# Edits to a nanobody designed against Ruegeria HisA1

The starting design was a 119-residue nanobody modelled against a patch of loops and helices on HisA1, a histidine biosynthesis isomerase from Ruegeria sp. It sat with all three CDR loops and part of its framework touching the enzyme.

Target sequence: MMIYPTMELLDGRCVTLDKGNLDAPMIWHVDPVETAKGFAEAGAEWMHLTDFNALQGDSSNQDLVEELIRTAGLPIQLGGGIRSREQAEFWIEKGVGRVVIGTMAAYDPAAVAELAKYYPDQVVLAVDVWQGQVMTEGWRKSGAWTPEAFVKAFGNAPFAGILVTDIDSDMSDLDAQLGLISGLAEQAHSPVIASGVVRSKDDISRLKYLPNISGALVGRALFNKTITLEEAMETAQPNPEPVAEFL

Starting nanobody: EVQLVESGGGLVQPGGSLTLSCAASGFTVSANYLAWYRQAPGKKRELVAGITQKGTPVYRDSVRGRFTISRDNAKNSVYLQMNSLRAEDTAVYYCVTETQEMDSVFDYWGQGTLVTVSS

The two are predicted to dock like this:
């Protein structure tokens, strides 16, 4: 299972949002570029980056995101405010590894399915869930989709991943969150990446035993130092096959 | 104690220039995020420009290419160079930082400096 160290930006700062609340971010006192370089130095193969200003139609982080793409030393999957093929192509041309698309996919599934076909392995479908509904516009608007219907609408489109976030407030209900993610992973034709469910190494251990979960985002737990990135990656490794008879 | 003191505001004609200064005390500007926010009458505070701990700038779209944030670590100060000023840039400008004390991050705001762009 792959670990995606996760960075979220608001006004040039690393943040964590509680239930997507932009009005009261938890702010981490770290430099975004040095933090991303630290992900690469620890041996992460990918990072996830969310631009919360771009989600609001505000390009304030654009220069910082471009610097991260050039200097972080690992491929980035980028989400936030990507609402057209032109915007997706802009970031791909800047050298982003993958674009993460949610709102556009909810409003125009056919266009996003076509984009995924044109850029195989470069488009991630974002499925942001609150109270059984797919959220759009930066987790501020309930859409017309259930998560299951939404994933099904894309058929066999060749997404690099399907990123599932349960943004419901009750983090003590981890079993329900894992049930949702596992259920979507069972029906999906692309790898499923879990978001918002890792608070400790124990959560990583639980996720790696679920079928069809290809990766997990780890954000808050890295920044509050509950787990190191090295520990997360080590815990996420498959159990080694026994080397029979020779050991 | 953390303190931020803004200066350099004033009255300027459209197309003019101003330099805002923010003198910091109680912390080191090189170790902290610093930003300029503004508030026009009847509007919410909004980011104008920020500078990360390692010196990466961020800019609101409406000021990109016209405004430049910089800092001087030796003077423990941050600056906002404002060029090609427009009437919509009229606001009180605040210098803002974050510091971490124990397990909490605290926002510190200066008193503000008024910029008026008027023909």
């Amino acid at each position: 299972m792959m670990i995606y160290p996760t960075m979220e930006l608001l006004d040039g700062r690393c943040v964590t949002l509680d239930k997507g609340n932009l009005d009261a971010p938890m702010i981490w006192h770290v430099d975004p570029v040095e933090t991303a370089k630290g992900f690469a130095e620890a041996g992460a193969e990918w990072m996830h980056l969310t631009d919360f200003n771009a989600l609001q139609g505000d390009s304030s982080n654009q220069d910082l995101v471009e610097e991260l793409i050039r200097t972080a030393g690992l491929p980035i999957q980028l989400g936030g405010g990507i609402r057209s093929r032109e915007q997706a192509e802009f970031w791909i041309e800047k050298g982003v590894g993958r674009v993460v698309i949610g709102t556009m996919a909810a409003y125009d599934p056919a266009a996003v399915a076509e984009l995924a076909k044109y850029y195989p392995d470069q488009v991630v479908l974002a499925v942001d869930v609150w109270q059984g509904q797919v959220m759009t516009e930066g987790w501020r608007k309930s859409g017309a989709w259930t998560p299951e219907a939404f994933v099904k609408a894309f058929g066999n489109a060749p997404f690099a991943g399907i990123l599932v976030t349960d943004i419901d407030s009750d983090m003590s209900d981890l079993d329900a969150q894992l049930g949702l993610i596992s259920g979507l992973a069972e029906q999906a034709h692309s790898p499923v990446i879990a978001s918002g469910v890792v608070r400790s190494k124990d959560d990583i251990s639980r996720l790696k035993y679920l079928p069809n979960i290809s990766g997990a985002l780890v954000g808050r737990a890295l920044f509050n130092k509950t787990i190191t990135l090295e520990e997360a990656m080590e815990t996420a490794q498959p159990n080694p096959e026994p080397v029979a008879e020779f050991l | 104690e953390v303190q931020l003191v803004e200066s350099g505001g004033g009255l300027v004609q459209p197309g003019g220039s101003l330099t805002l200064s923010c003198a910091a005390s109680g912390f080191t500007v090189s170790a902290n995020y610093l930003a300029w926010y503004r508030q026009a009458p009847g509007k919410k505070r909004e980011l104008v420009a920020g500078i990360t701990q390692k010196g990466t700038p961020v800019y609101r779209d409406s000021v990109r290419g016209r405004f430049t944030i910089s800092r001087d670590n030796a003077k423990n100060s941050v600056y906002l160079q404002m060029n090609s000023l427009r009437a919509e840039d009229t606001a009180v400008y605040y210098c803002v930082t974050e510091t971490q004390e124990m397990d909490s991050v605290f926002d510190y705001w200066g008193q503000g400096t008024l910029v008026t762009v008027s023909s």

Every structure and outcome here was computed, and none was checked by experiment. Residues are numbered sequentially along each chain, without an antibody numbering scheme.

The binder's CDR1 met target His29, while CDR2 lay across target Asp31, Glu34, Leu64 and Glu67. In CDR3, Glu98 and Asp107 formed salt bridges with target Arg13. From the framework, Tyr37 and Leu47 reached target Asp11, and Arg64 paired with target Asp63. Each candidate was built on and compared with the baseline, the best design up to that point.

## Lysine 54 to methionine, methionine 102 to lysine

This candidate scored far below the starting design. Binder Lys54 had rested against target Asp31 and Glu34, with a backbone hydrogen bond to the former, while binder Met102 had no consistent partner. The edited nanobody could not be placed reliably. Losing a positive charge beside acidic residues was a plausible cause, although neither edit was tested alone.

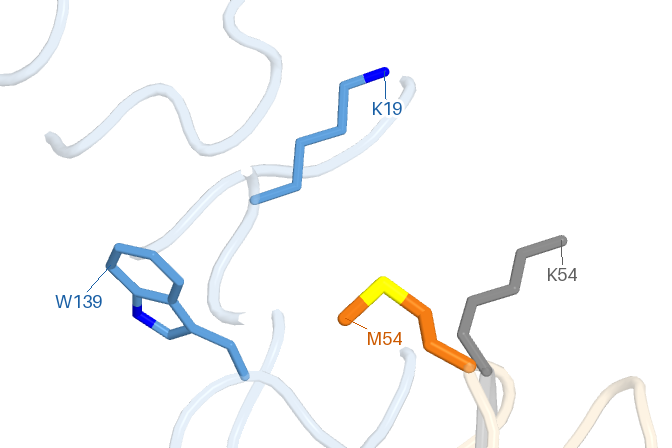
Lysine 54 to methionine near target Lys19 and Trp139, with the old binder overlaid on the new pose (old side chain gray, new orange, target blue). These views use one predicted model apiece and draw its polar contacts as dashes; only those that persist from model to model count as bonds in the text.

## Glutamine 53 to valine, valine 58 to asparagine, glutamate 98 to valine

Together these edits were predicted to impair binding severely. Binder Gln53 had hydrogen-bonded to the backbone of target Val30, binder Val58 had covered target Gly12 and Leu64, and binder Glu98 had paired with target Arg13. No trustworthy pose remained. Valine cannot supply those polar interactions, and asparagine is a poor match for leucine, so any of the edits could have contributed.

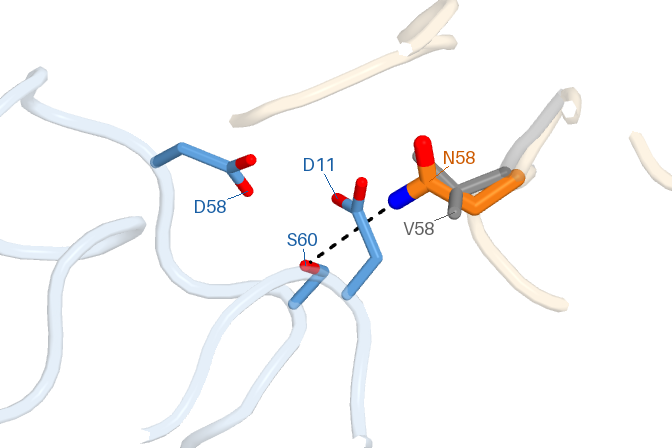
Valine 58 to asparagine, overlaid in the new pose, with target Asp11, Asp58 and Ser60.

## Tyrosine 33 to glutamate, threonine 52 to arginine, threonine 56 to leucine

The result was a much poorer predicted binder, with an uncertain placement. Binder Tyr33 had leaned on target Arg13 and bonded to the backbone of target Asp11. Binder Thr52 and Thr56 had hydrogen-bonded to target Asp31 and Glu67, respectively. Each edit removed a hydroxyl from the interface, and arginine may also have been too bulky.

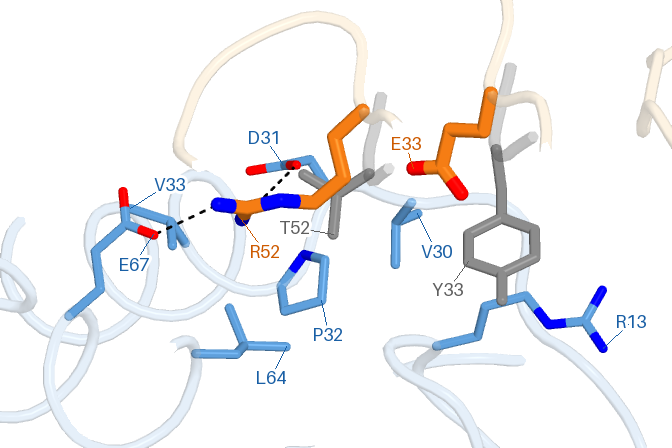
Threonine 52 to arginine and tyrosine 33 to glutamate, with target Arg13, Asp31 and Pro32.

## Glutamine 53 to lysine, methionine 102 to lysine

By the score, this pair was far inferior to the baseline. Binder Gln53 had fitted against target Val30 and Asp31, whereas binder Met102 had no regular contact. With the lysines, the prediction found no convincing arrangement. An acidic neighbourhood was apparently not enough to make added positive charge useful.

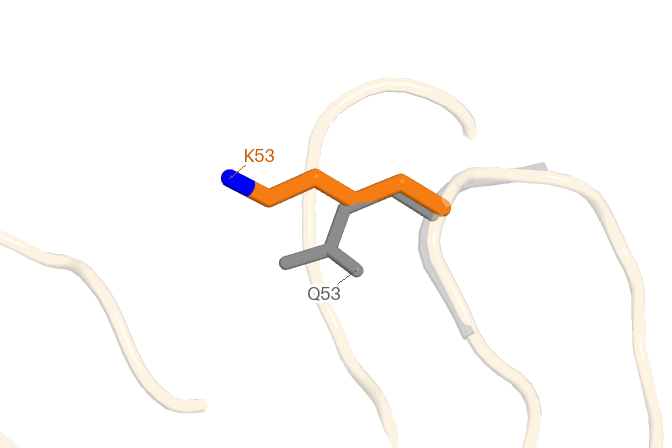
Glutamine 53 to lysine, overlaid in the new pose, with no target residue near enough to draw.

## Alanine 31 to serine, threonine 56 to serine, serine 104 to lysine

These edits were predicted to improve binding, and all three entered the baseline. Binder Ser56 kept the hydrogen bond to target Glu67 but lost threonine's packing against that residue and target Leu64, suggesting that the hydroxyl mattered more than the methyl. Binder Ser31 only grazed target His29, where alanine had made a backbone hydrogen bond. Binder position 104 had no lasting contact before or after. The contacts did not explain the gain.

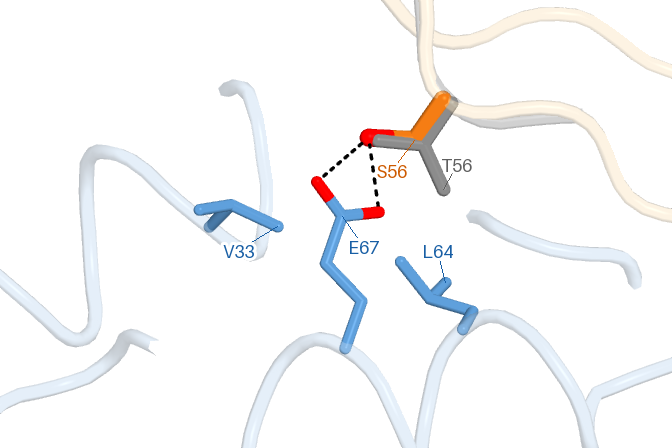
Threonine 56 to serine, with target Val33, Leu64 and Glu67.

## Asparagine 32 to tyrosine, valine 58 to serine

The candidate scored below the new baseline and was set aside. Binder Tyr32 lay against target His29 without asparagine's hydrogen bond. Binder Ser58 merely brushed target Gly12, Ser60 and Asp63, giving up valine's nonpolar contact with target Leu64. Either loss could have outweighed the gains elsewhere, which included a backbone bond between binder Tyr59 and target Ser60.

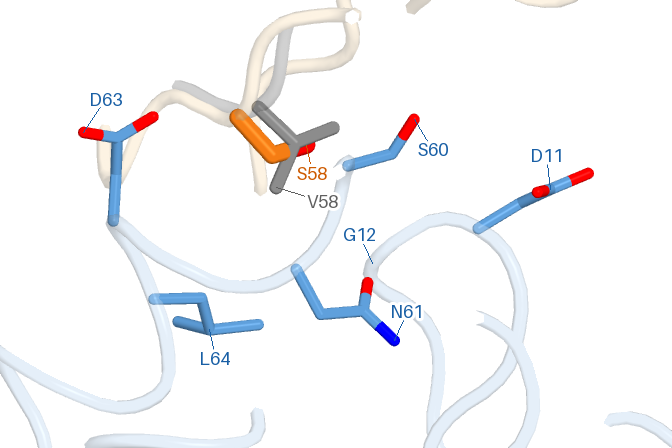
Valine 58 to serine, with target Gly12, Ser60, Asp63 and Leu64.

## Aspartate 103 to glutamine

This single edit was predicted to be very harmful. Neither side chain held a steady contact with the target. Nearby, target His29 lost its hydrogen bond with binder Asn32 and gained bonds to the backbone of binder Thr99 and Gln100. These shifts did not account for so large a drop, though the negative charge may have influenced how CDR3 sat.

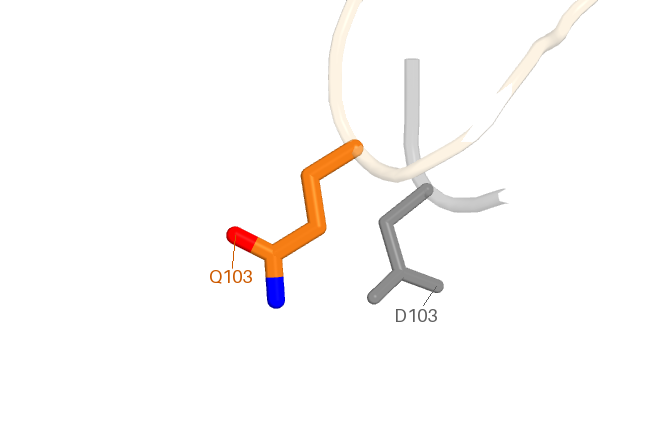
Aspartate 103 to glutamine, with no target residue within drawing range.

## Lysine 54 to asparagine, aspartate 103 to glutamine

This combination also scored far below the baseline. Binder Lys54 had contacted target Asp31 and Glu34, but the edited complex was too uncertain to interpret. Because Gln103 alone had caused a large drop, the effect of Asn54 could not be judged.

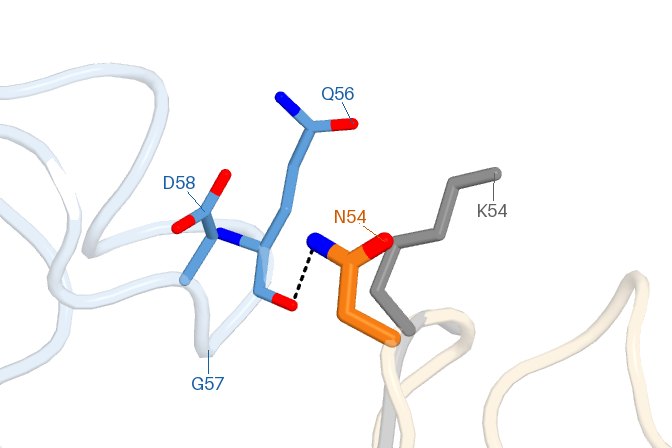
Lysine 54 to asparagine, overlaid in the new pose, with target Gln56, Gly57 and Asp58.

## Proline 57 to threonine, aspartate 103 to glutamate

A slightly better predicted binder resulted, and it became the baseline. Binder Thr57 skimmed target Asp63, as proline had, and also target Leu64. Binder Glu103 preserved the negative charge, still without a stable partner. Binder Tyr59 gained its backbone bond to target Ser60, and binder Asn32 lost its bond to target His29. Both shifts had also accompanied Gln103, so they offered little explanation.

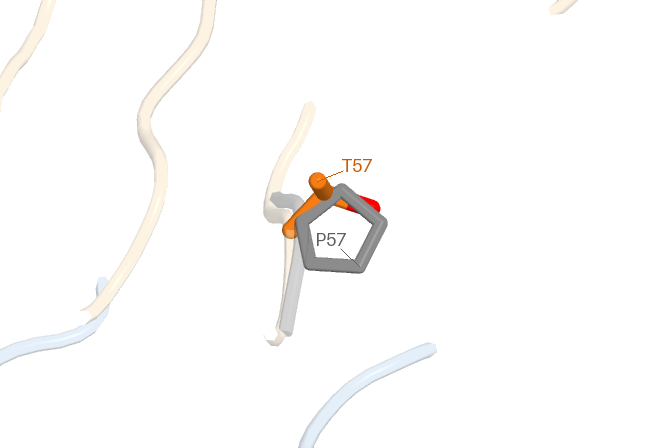
Proline 57 to threonine, with no target residue close enough to show.

## Aspartate 107 to methionine

The edit was predicted to be harmless but brought no advantage, so Asp107 stayed. Methionine replaced the salt bridge to target Arg13 with a glancing contact, while binder Glu98 settled against target Arg13 and Ile27. The bridge seemed dispensable, perhaps because Glu98 already offered the arginine a countercharge.

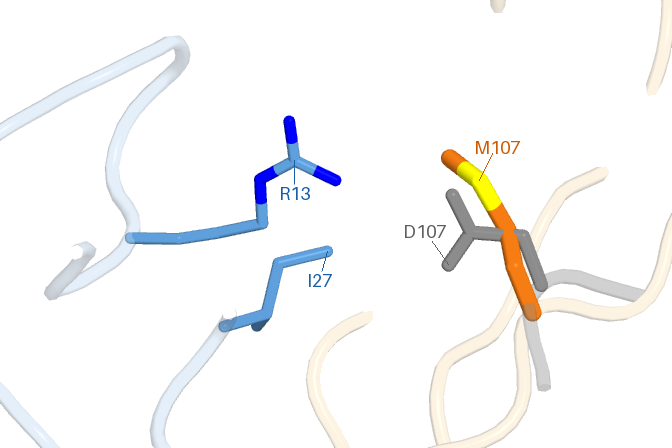
Aspartate 107 to methionine, with target Arg13 and Ile27.

## Glutamate 98 to tyrosine, valine 105 to threonine

This candidate was superior by the score, and both edits were carried forward. Binder Glu98 had formed a salt bridge with target Arg13 and a hydrogen bond with target His29. Tyrosine instead hydrogen-bonded to the arginine and packed against it and target Ile27. Binder Val105 had touched target His29, whereas threonine lay against target Ile27 and bonded to its backbone.

Binder Gln100 also gained contacts along target Met26, Trp28 and His29, while binder Asp107 lost its salt bridge. Both new side chains combine a hydroxyl with nonpolar surface, which probably suited this mixed patch, but their contributions were not separated.

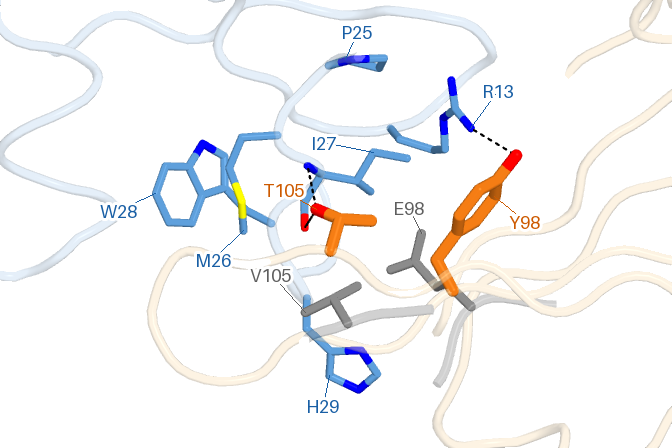
Glutamate 98 to tyrosine and valine 105 to threonine, with target Arg13 and Pro25 through His29.

## Asparagine 32 to tyrosine, lysine 54 to histidine

The pair scored about level with the baseline and was not kept. Binder Tyr32 rested on target His29, which asparagine by then scarcely reached. Binder His54 reproduced lysine's contacts with target Asp31 and Glu34, so a full positive charge did not appear essential there. The tolerance of Tyr32 hinted that Ser58 had caused the earlier decline, although the background differed.

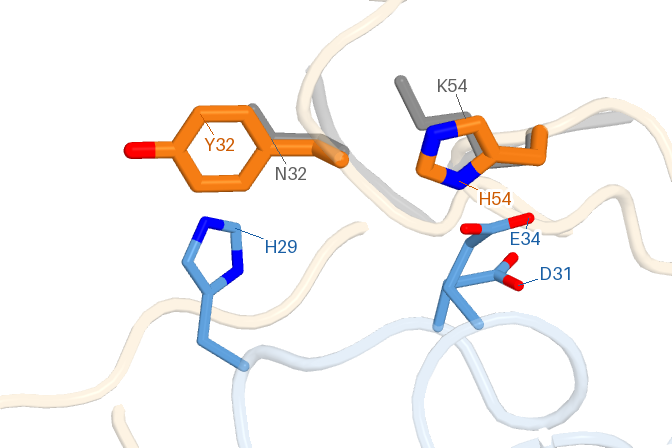
Lysine 54 to histidine and asparagine 32 to tyrosine, with target His29, Asp31 and Glu34.

## Glutamine 53 to asparagine, tyrosine 98 to methionine, glutamate 103 to tryptophan

These edits were predicted to impair binding greatly. The shorter binder Asn53 no longer bonded to the backbone of target Val30. Binder Met98 retained packing and added contact with target His29, but lacked the hydrogen bond to target Arg13. In this baseline, binder Glu103 had touched target Trp28 and hydrogen-bonded to target Asn224; tryptophan only lay against the latter. The lost polar interactions may jointly have caused the drop.

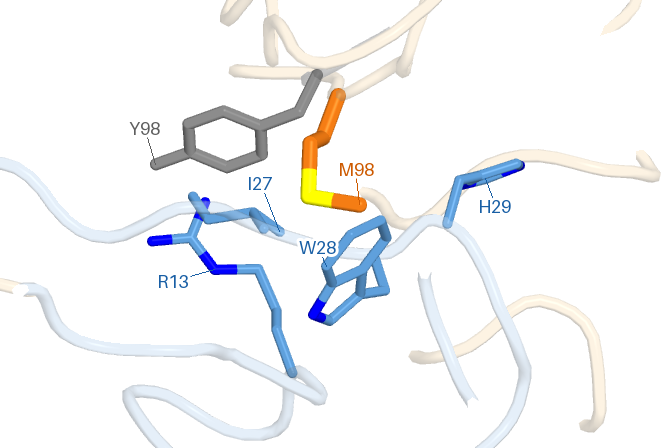
Tyrosine 98 to methionine, with target Arg13, Ile27, Trp28 and His29.

## Threonine 52 to arginine, valine 58 to histidine

This was a far poorer predicted binder, with no dependable pose. Binder Thr52 had fitted against target Asp31 and Pro32, and binder Val58 against target Gly12, Ser60 and Leu64. Larger side chains plausibly crowded these sites. Both candidates carrying Arg52 fared badly, but neither isolated it.

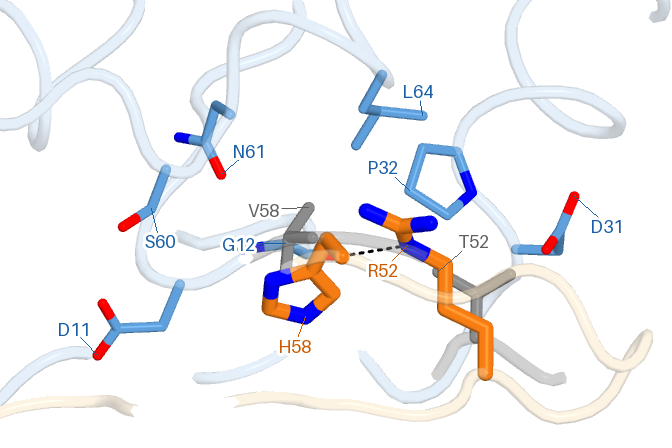
Valine 58 to histidine and threonine 52 to arginine, with target Gly12, Asp31, Pro32 and Leu64.

## The highest-ranked design

The best variant in the series carried Ser31, Ser56, Thr57, Tyr98, Glu103, Lys104 and Thr105. It scored far above the start, and its interface was predicted with confidence.

Final nanobody: EVQLVESGGGLVQPGGSLTLSCAASGFTVSSNYLAWYRQAPGKKRELVAGITQKGSTVYRDSVRGRFTISRDNAKNSVYLQMNSLRAEDTAVYYCVTYTQEMEKTFDYWGQGTLVTVSS

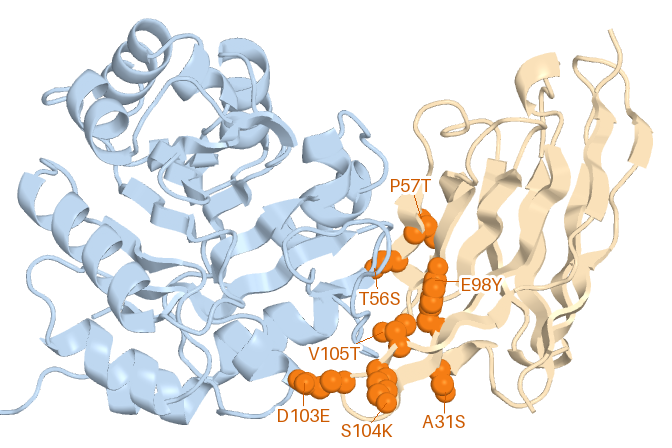
The whole final complex, with the target pale blue, the binder pale orange and side chains differing from the start as orange spheres.

## What the predictions favored

CDR2 carried much of the modelled interface. The favored designs had a compact hydrogen-bonding residue at binder position 52 for target Asp31, glutamine at 53 to reach the backbone of target Val30, and lysine or histidine at 54 beside target Asp31 and Glu34. They also had a small hydroxyl side chain at binder 56 for target Glu67 and a small nonpolar one at binder 58 for target Leu64. Binder Tyr33, Tyr37 and Leu47 met target Asp11, and binder Arg64 paired with target Asp63, though the framework was never varied.

In CDR3, the predictions favored packing combined with hydrogen bonding, supplied by binder Tyr98, Gln100 and Thr105 against target Arg13 and the Met26 to His29 loop. An acidic residue was preferred at binder 103, even when it had no steady partner, whereas the salt bridge from binder 107 was expendable.

The clearest edit to avoid was aspartate 103 to glutamine. Evidence from combined edits also argued against bulk at binder 52, polar replacements at 58, and giving up Gln53.